Engineer: The target is an HTH LytTR-type domain-containing protein from Bacteroidota: MIIVKEHINIEAIALEKRLVELEALLAQTKKKLQHEAEYNKHLEAILKEEQPVKRSKIITLKSATKIEFVHVDDIICCDADEVYTHVQLKNNRKITVVKTLSAFETLLEGHHFFRISKSHIINPSYIITLYKDRNQILLQGNIVLDIARRRRVEFLKTLNY

The starting design is a 63-residue minibinder: SNDFEELERAMRRLMRRINAAIDADDDDDDDDDDERKRKRANKRHYKALKARLEALMDDYSDV

The two are predicted to dock like this:
């Protein structure tokens, strides 16, 4: 018997199989909740029409159990944590959603937010201190975050103006 | 509902497994060129799976 030395990646096969299962499960779940999804879309449209300015400062954060309406000026930063993004708000409020940080970057487009690393988006209005020697920032709420080296130049231009 | 909570937990577990697979394929100084090619191909594959899971997360959040 000849042992074939082809690279069969058993772990990648198992991971892909599981991912396909979850994709199918979401599709099935969406069918079950089609009316709820359309209701949520309708509600969002109503709230957008009630805003007097096309650049509304209210965004929606959806979870399995609720829709939260958040004023962008209340957001201090957004922190990636595995499948979650944690939205840190004024007054020690925190909202956690299943959403990529890149999707959050898109959601916050047109509002003055800056992505300082793979893990963090910040609102510059809440910066207290920039530690140039350490590439760190201190935000309101005693939040200390690292700035990625590749993002440092653009970030400093945003502030030094 | 329970179906959403189960799906969320399953996505979290799968993300952990994918990230662990990406981290486990780090280069070794003793690797020859064939081993480096294999590790790079595996890492590209895992990163593609990660991107699919991230698309699933965003699709989930739209429900």
């Amino acid at each position: 018997m000849i042992i074939v030395k082809e690279h069969i990646n058993i772990e990648a096969i198992a991971l892909e199989k599981r991912l396909v299962e979850l994709e199918a499960l979401l599709a099935q779940t969406k069918k079950k909740l089609q009316h709820e999804a359309e209701y949520n879309k309708h509600l969002e449209a109503i709230l957008k029409e009630e805003q007097p300015v096309k650049r509304s400062k209210i965004i929606t954060l959806k979870s399995a159990t609720k829709i939260e309406f958040v004023h962008v000026d209340d957001i201090i930063c957004c922190d990636a944590d595995e499948v979650y993004t944690h939205v840190q708000l004024k007054n020690n409020r925190k909202i956690t959603v299943v959403k990529t940080l890149s999707a959050f970057e898109t959601l916050l487009e047109g509002h003055h937010f800056f992505r300082i690393s793979k893990s963090h988006i910040i609102n510059p209005s809440y910066i207290i201190t920039l530690y140039k020697d350490r590439n760190q920032i201190l935000l309101q709420g005693n939040i200390v975050l690292d700035i990625a080296r590749r993002r440092r130049v653009e970030f400093l231009k945003t502030l030094n103006y | 509902s329970n179906d959403f909570e189960e799906l969320e937990r399953a996505m979290r577990r799968l993300m952990r497994r994918i990230n662990a697979a990406i981290d486990a394929d780090d280069d070794d100084d003793d690797d020859d060129d064939d081993e480096r090619k294999r590790k790079r191909a595996n890492k590209r594959h895992y990163k593609a799976l990660k991107a699919r899971l991230e698309a699933l997360m965003d699709d989930y959040s739209d429900v």

Where does it sit?

Analyst: Its two helices lie along a target helix bearing Leu15, Leu19, Leu22 and Leu26, and reach a neighboring target patch around Val83, Tyr84 and Val98. All structures and binding effects here are computed, not measured.

Engineer: What does Glu8→Ile do in the binder's first helix?

Analyst: Glu8 hydrogen-bonds to target Tyr84 and lies against both that ring and Val98. The variant underperforms in silico, and no reliable pose emerges. Isoleucine cannot make that hydrogen bond, which may explain the loss.

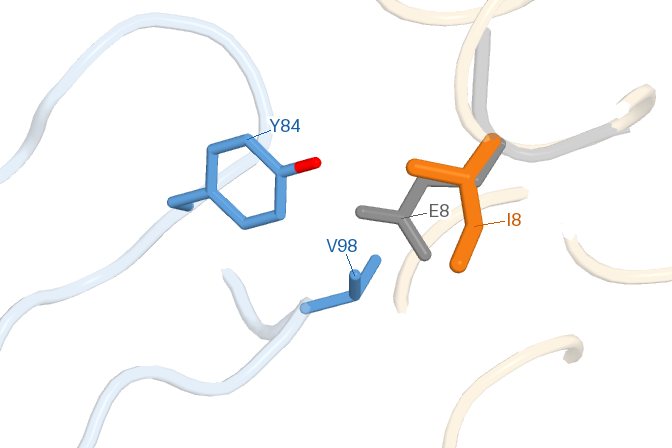
Glu8→Ile near target Tyr84 and Val98, with the old side chain gray, the new one orange and target residues blue. In every panel, a dashed line is a polar contact in that particular model; some don't hold up in repeat predictions, and the text doesn't count them.

Engineer: And Phe4→Gln/Ala10→His/Met57→Asn?

Analyst: Phe4 touches target Thr29 and Leu33, Ala10 meets Leu22, and Met57, in the second helix, covers Val83, Val98 and Thr100. Predicted affinity decreases sharply, leaving the pose uncertain. Polar groups probably suit these largely nonpolar contacts poorly, though no single replacement can be blamed.

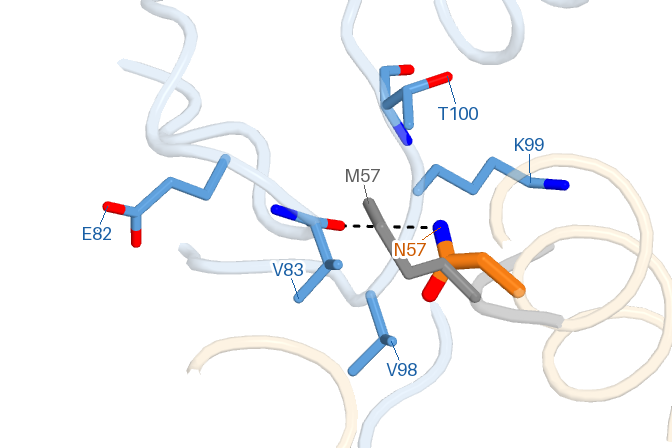
Met57→Asn beside target Val83, Val98 and Thr100.

Engineer: What about Glu8→Met/His45→Arg/Tyr46→Phe?

Analyst: Glu8 bonds to target Tyr84, His45 rests on Ala12, and Tyr46 hydrogen-bonds to Asn9 while touching Ala12 and Leu15. The set is computed to be unfavorable, without a dependable pose. Removing the hydrogen-bonding groups of Glu8 and Tyr46 is a plausible cause.

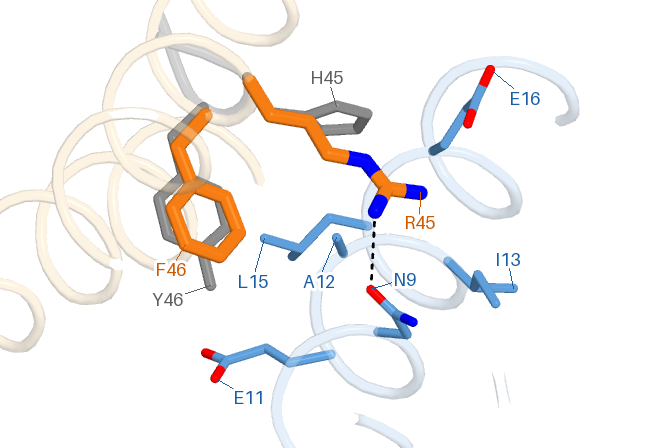
Tyr46→Phe and His45→Arg near target Asn9, Ala12 and Leu15.

Engineer: How does Met15→Tyr fare?

Analyst: Met15, in the first helix, contacts only target Val83. Tyrosine is predicted to strengthen binding, and this variant becomes the parent sequence. The ring reaches target Glu82 as well as Val83, so it probably covers that loop more fully.

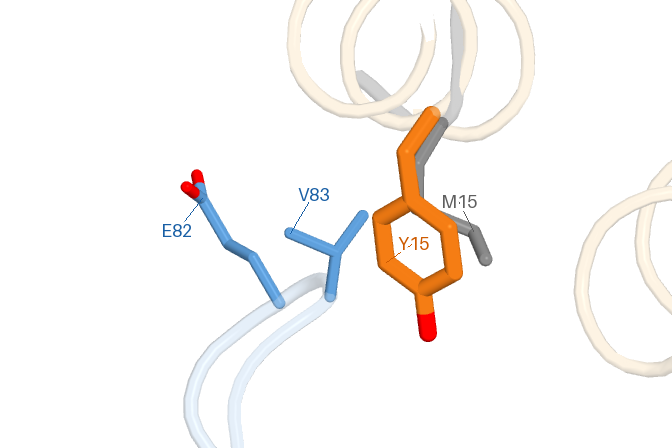
Met15→Tyr beside target Glu82 and Val83.

Engineer: And Phe4→Met/Arg12→Val?

Analyst: In the parent sequence, Phe4 touches target Thr29, while Arg12 pairs with Glu82 and leans on Val83 and Tyr84. The variant outperforms it in silico, so both replacements stay. Met4 reaches target Leu33 as well, and Val12 keeps the packing without the salt bridge. Better nonpolar fit at either position could be responsible.

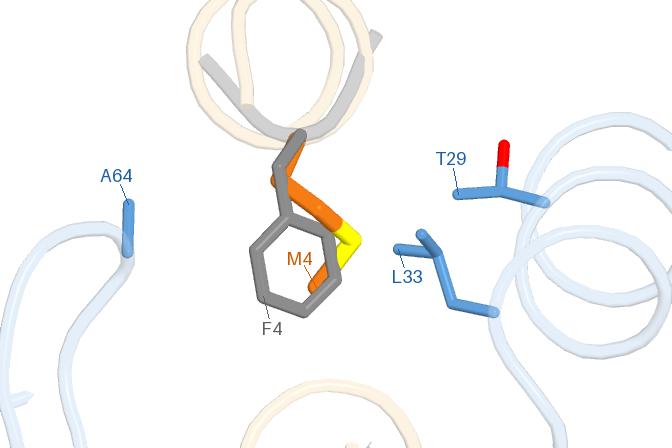
Phe4→Met near target Thr29 and Leu33.

Engineer: What happens with Leu7→Ile/Tyr15→Met/Met57→Ala?

Analyst: Leu7 meets target Leu22, Leu25 and Leu26; Tyr15 covers Glu82 and Val83; Met57 touches Val83 and Val98. Predicted affinity is essentially unchanged, and the parent sequence stands. Ile7 trades target Leu22 for Thr29, Met15 holds both loop contacts, and Ala57 loses Val98. Gains and losses may cancel.

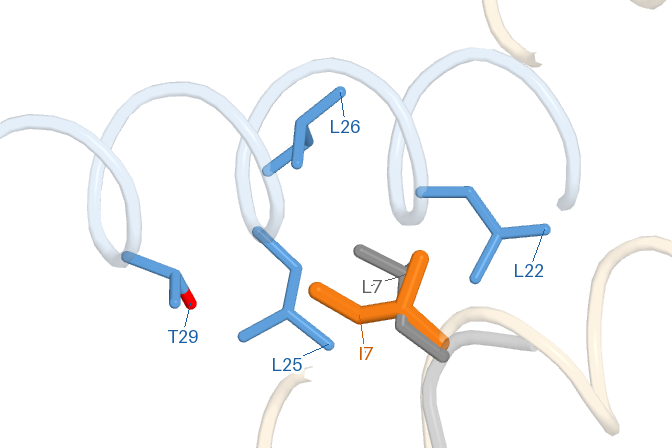
Leu7→Ile among target Leu22, Leu25, Leu26 and Thr29.

Engineer: And Asp3→Glu/Ala10→Gly/Tyr60→Phe?

Analyst: Asp3 forms a salt bridge with target Lys32, Ala10 touches Leu22, and Tyr60 lies on Leu26 and Val98. The combination is computed to be neutral and is not kept. Glu3 preserves the bridge and Phe60 the packing, while Gly10 only grazes the target. The hydroxyl of Tyr60 seems dispensable.

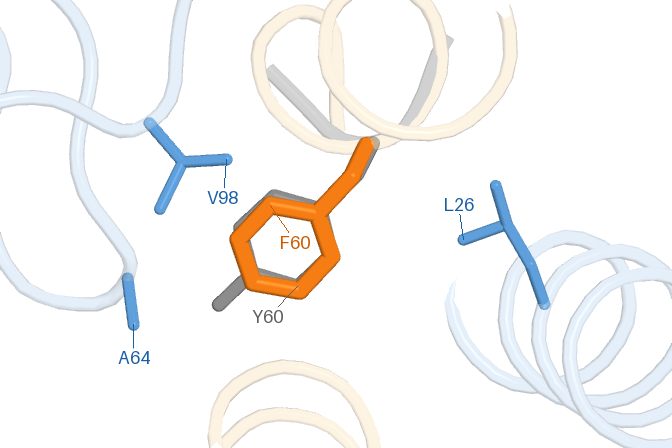
Tyr60→Phe near target Leu26 and Val98.

Engineer: What does Leu7→Ile/Leu49→Tyr/Met57→Ile do?

Analyst: Leu7 sits on target Leu22, Leu25 and Leu26, Leu49 in the second helix on Leu15 and Glu16, and Met57 on Val83 and Val98. Predicted affinity increases, making this the parent sequence. Tyr49 adds packing on target Ala12 and Leu19 and a hydrogen bond to the Ala12 backbone. Ile57 extends to target Lys99 and Thr100, while Ile7 gives up Leu22. The broader contacts at 49 and 57 likely help, but neither is isolated.

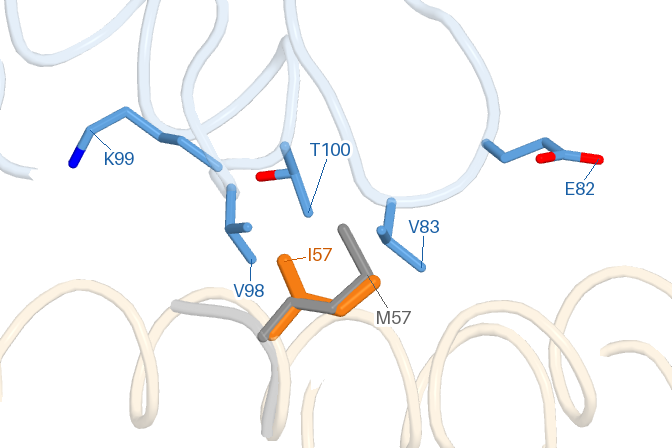
Met57→Ile beside target Val83, Val98, Lys99 and Thr100.

Engineer: How about Ile18→Thr/Arg52→Trp/Ser61→Ala?

Analyst: Ile18 contacts target Leu15, Arg52 forms salt bridges with Glu16 and Glu23, and Ser61 is peripheral. This variant is predicted to weaken binding. Thr18 nearly loses target Leu15, and Trp52 lies on Leu19, Val20 and Glu23 without pairing charges. Either loss could matter.

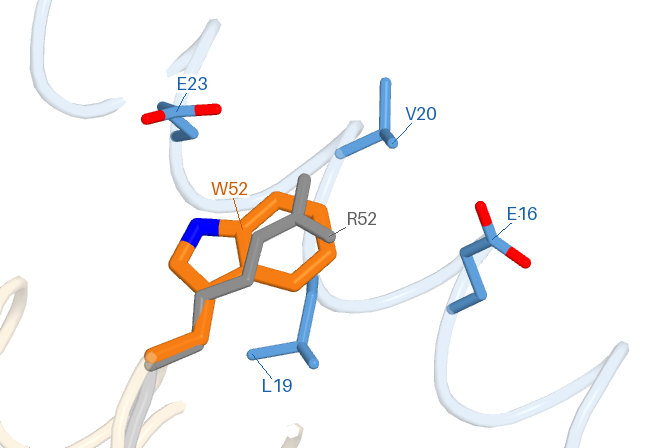
Arg52→Trp near target Glu16, Leu19, Val20 and Glu23.

Engineer: And Ala10→Ser/Ile18→Thr?

Analyst: Ala10 rests on target Leu22, and Ile18 on Leu15. The pair underperforms in silico. Ser10 gains a hydrogen bond to target Arg18, but Thr18 again hardly reaches Leu15, suggesting that lost nonpolar contact outweighs the new bond.

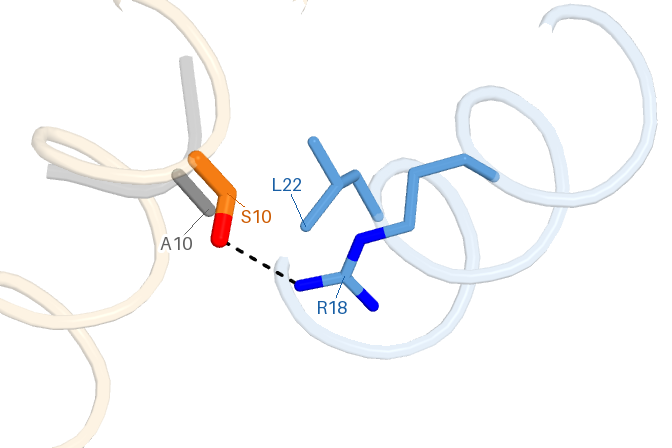
Ala10→Ser beside target Arg18 and Leu22.

Engineer: What about Ile18→Phe?

Analyst: Ile18's partner is target Leu15. The replacement is computed to be unfavorable. Phe18 still touches it, but binder Tyr46 no longer does, binder Asn42 loses its bond to target Asn9, and binder Tyr49 switches its bond from the target's Ala12 backbone to Glu16. The bulkier ring may unsettle its neighbors.

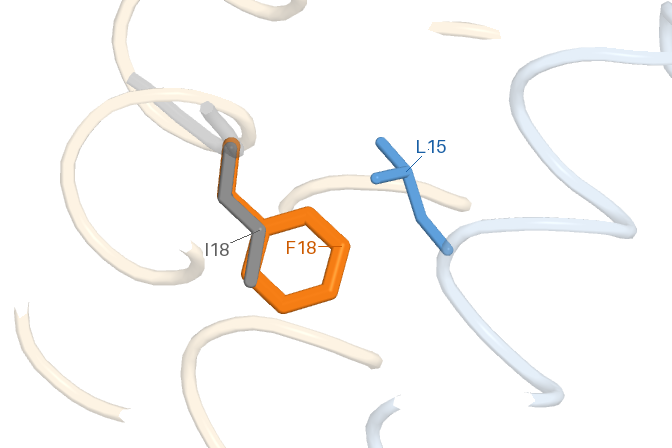
Ile18→Phe beside target Leu15.

Engineer: And Val12→Ile/Ala21→Ile/Tyr49→Phe?

Analyst: Val12 touches target Val83 and Tyr84, Ala21 skims Glu11 and Leu15, and Tyr49 bonds to the Ala12 backbone. Predicted affinity decreases. Ile12 keeps its partners and Ile21 meets target Glu11, but Phe49 loses the bond and its packing on Leu15 and Leu19. The missing hydroxyl is a reasonable suspect.

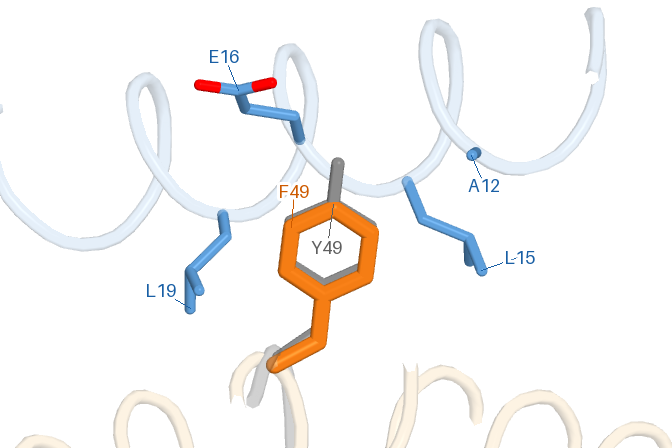
Tyr49→Phe near target Ala12, Leu15, Glu16 and Leu19.

Engineer: What does Leu53→Trp do?

Analyst: Leu53, in the second helix, sits against target Leu19. Tryptophan is predicted to weaken binding greatly. It contacts target Val83 instead, while binder Glu8, Glu54 and Ile57 lose packing on target Tyr84, Thr100 and Lys99, respectively. The indole is probably too large for this space.

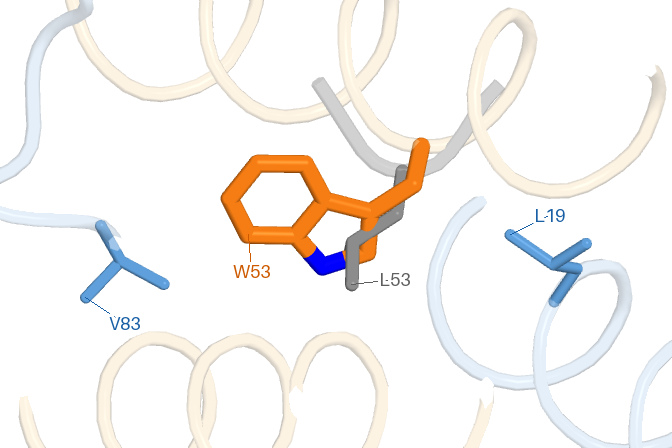
Leu53→Trp with target Leu19 and Val83.

Engineer: And Ile7→Arg/Arg17→Lys?

Analyst: Ile7 lies on target Leu25 and Leu26, while Arg17 pairs with Glu11 and touches Leu15. The variant underperforms badly in silico and has no trustworthy pose. Placing a charge against leucines seems costlier than exchanging basic residues, though the effects are not separated.

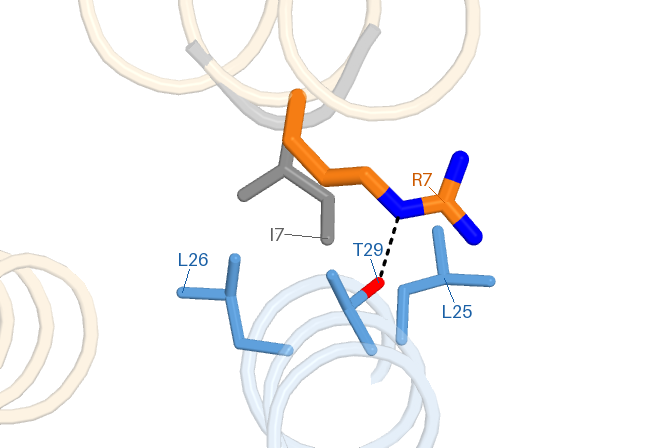
Ile7→Arg near target Leu25, Leu26 and Thr29.

Engineer: How does Tyr15→Glu/Tyr49→Leu fare?

Analyst: Tyr15 covers target Glu82 and Val83, and Tyr49 spans Ala12, Leu15, Glu16 and Leu19. Together the replacements are computed to be unfavorable. Glu15 bonds to the target's Val83 backbone but brings negative charge near Glu82, and Leu49 retains only Glu16. Repulsion and reduced coverage may both contribute.

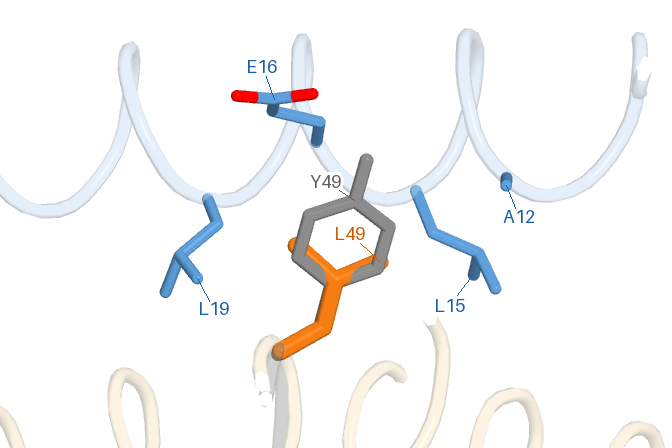
Tyr49→Leu near target Ala12, Leu15, Glu16 and Leu19.

Engineer: And Ala10→Ser/Tyr49→Trp/Glu54→Arg?

Analyst: Ala10 touches target Leu22, Tyr49 bonds to the Ala12 backbone, and Glu54 rests on Thr100. Predicted affinity decreases. Ser10 again bonds to target Arg18, but Trp49 loses the backbone bond and Leu15 contact, and Arg54 approaches the like charge of target Arg115. Either drawback could account for it.

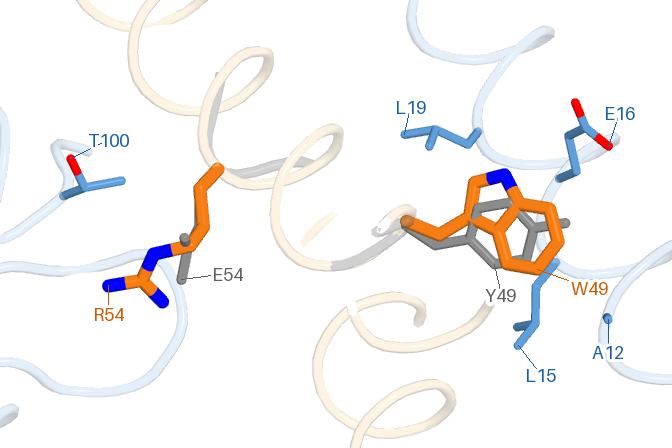
Tyr49→Trp and Glu54→Arg with target Ala12, Glu16, Leu19 and Thr100.

Engineer: What about Tyr15→Leu/Leu53→Met/Asp59→Tyr?

Analyst: Tyr15 contacts target Glu82 and Val83, Leu53 meets Leu19, and Asp59 touches Leu26 and pairs with Lys30. The set is predicted to weaken binding. Leu15 in the binder keeps its contacts, but Met53 only brushes target Leu19, and Tyr59 exchanges the salt bridge for packing and a backbone hydrogen bond to Lys30. The looser fit and lost charge pair are plausible causes.

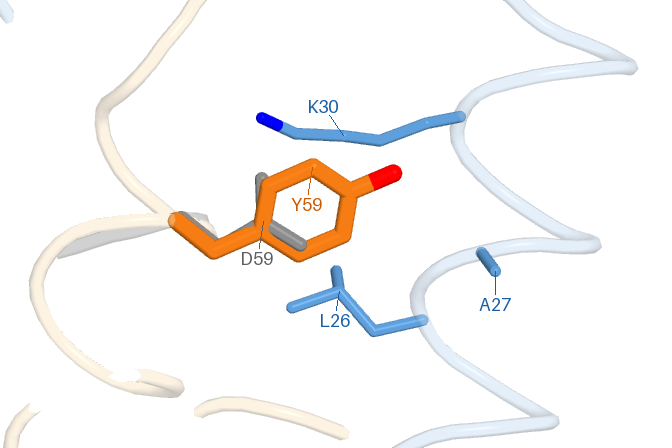
Asp59→Tyr near target Leu26 and Lys30.

Engineer: Which design comes out best overall?

Analyst: The one carrying Phe4→Met/Leu7→Ile/Arg12→Val/Met15→Tyr/Leu49→Tyr/Met57→Ile, which far outperforms the start in silico and has a confidently modelled interface: SNDMEEIERAMVRLYRRINAAIDADDDDDDDDDDERKRKRANKRHYKAYKARLEALIDDYSDV

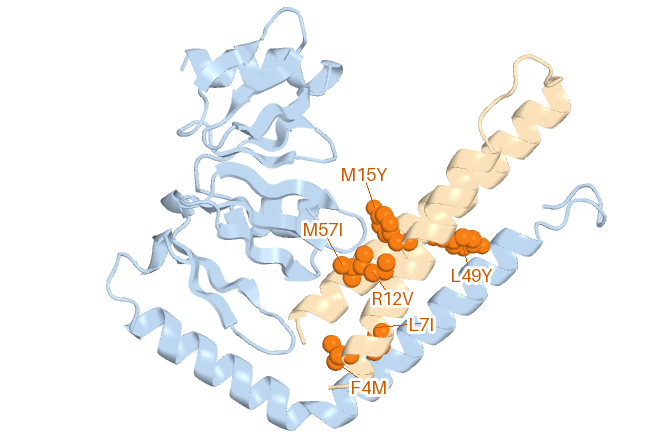
The final complex, with the target pale blue, the binder pale orange and side chains that differ from the start as orange spheres.

Engineer: What does this target want from a binder?

Analyst: The predictions favor moderately sized nonpolar side chains along the target's leucine-rich helix, at binder positions 4, 7, 18 and 53, and against its Val83 patch, at 12 and 57. They favor tyrosine at binder position 15, covering target Glu82 and Val83, and at 49, bonding to the target's Ala12 backbone.

They also support keeping binder Glu8 for target Tyr84, binder Tyr46 for target Asn9, binder Arg52 for target Glu16 and Glu23, and binder Asp59 for target Lys30, although only Glu8 among these is examined alone. They disfavor bulky rings at binder positions 18 and 53 and, on evidence from combined replacements, polar or charged groups at 4, 7, 18 and 57.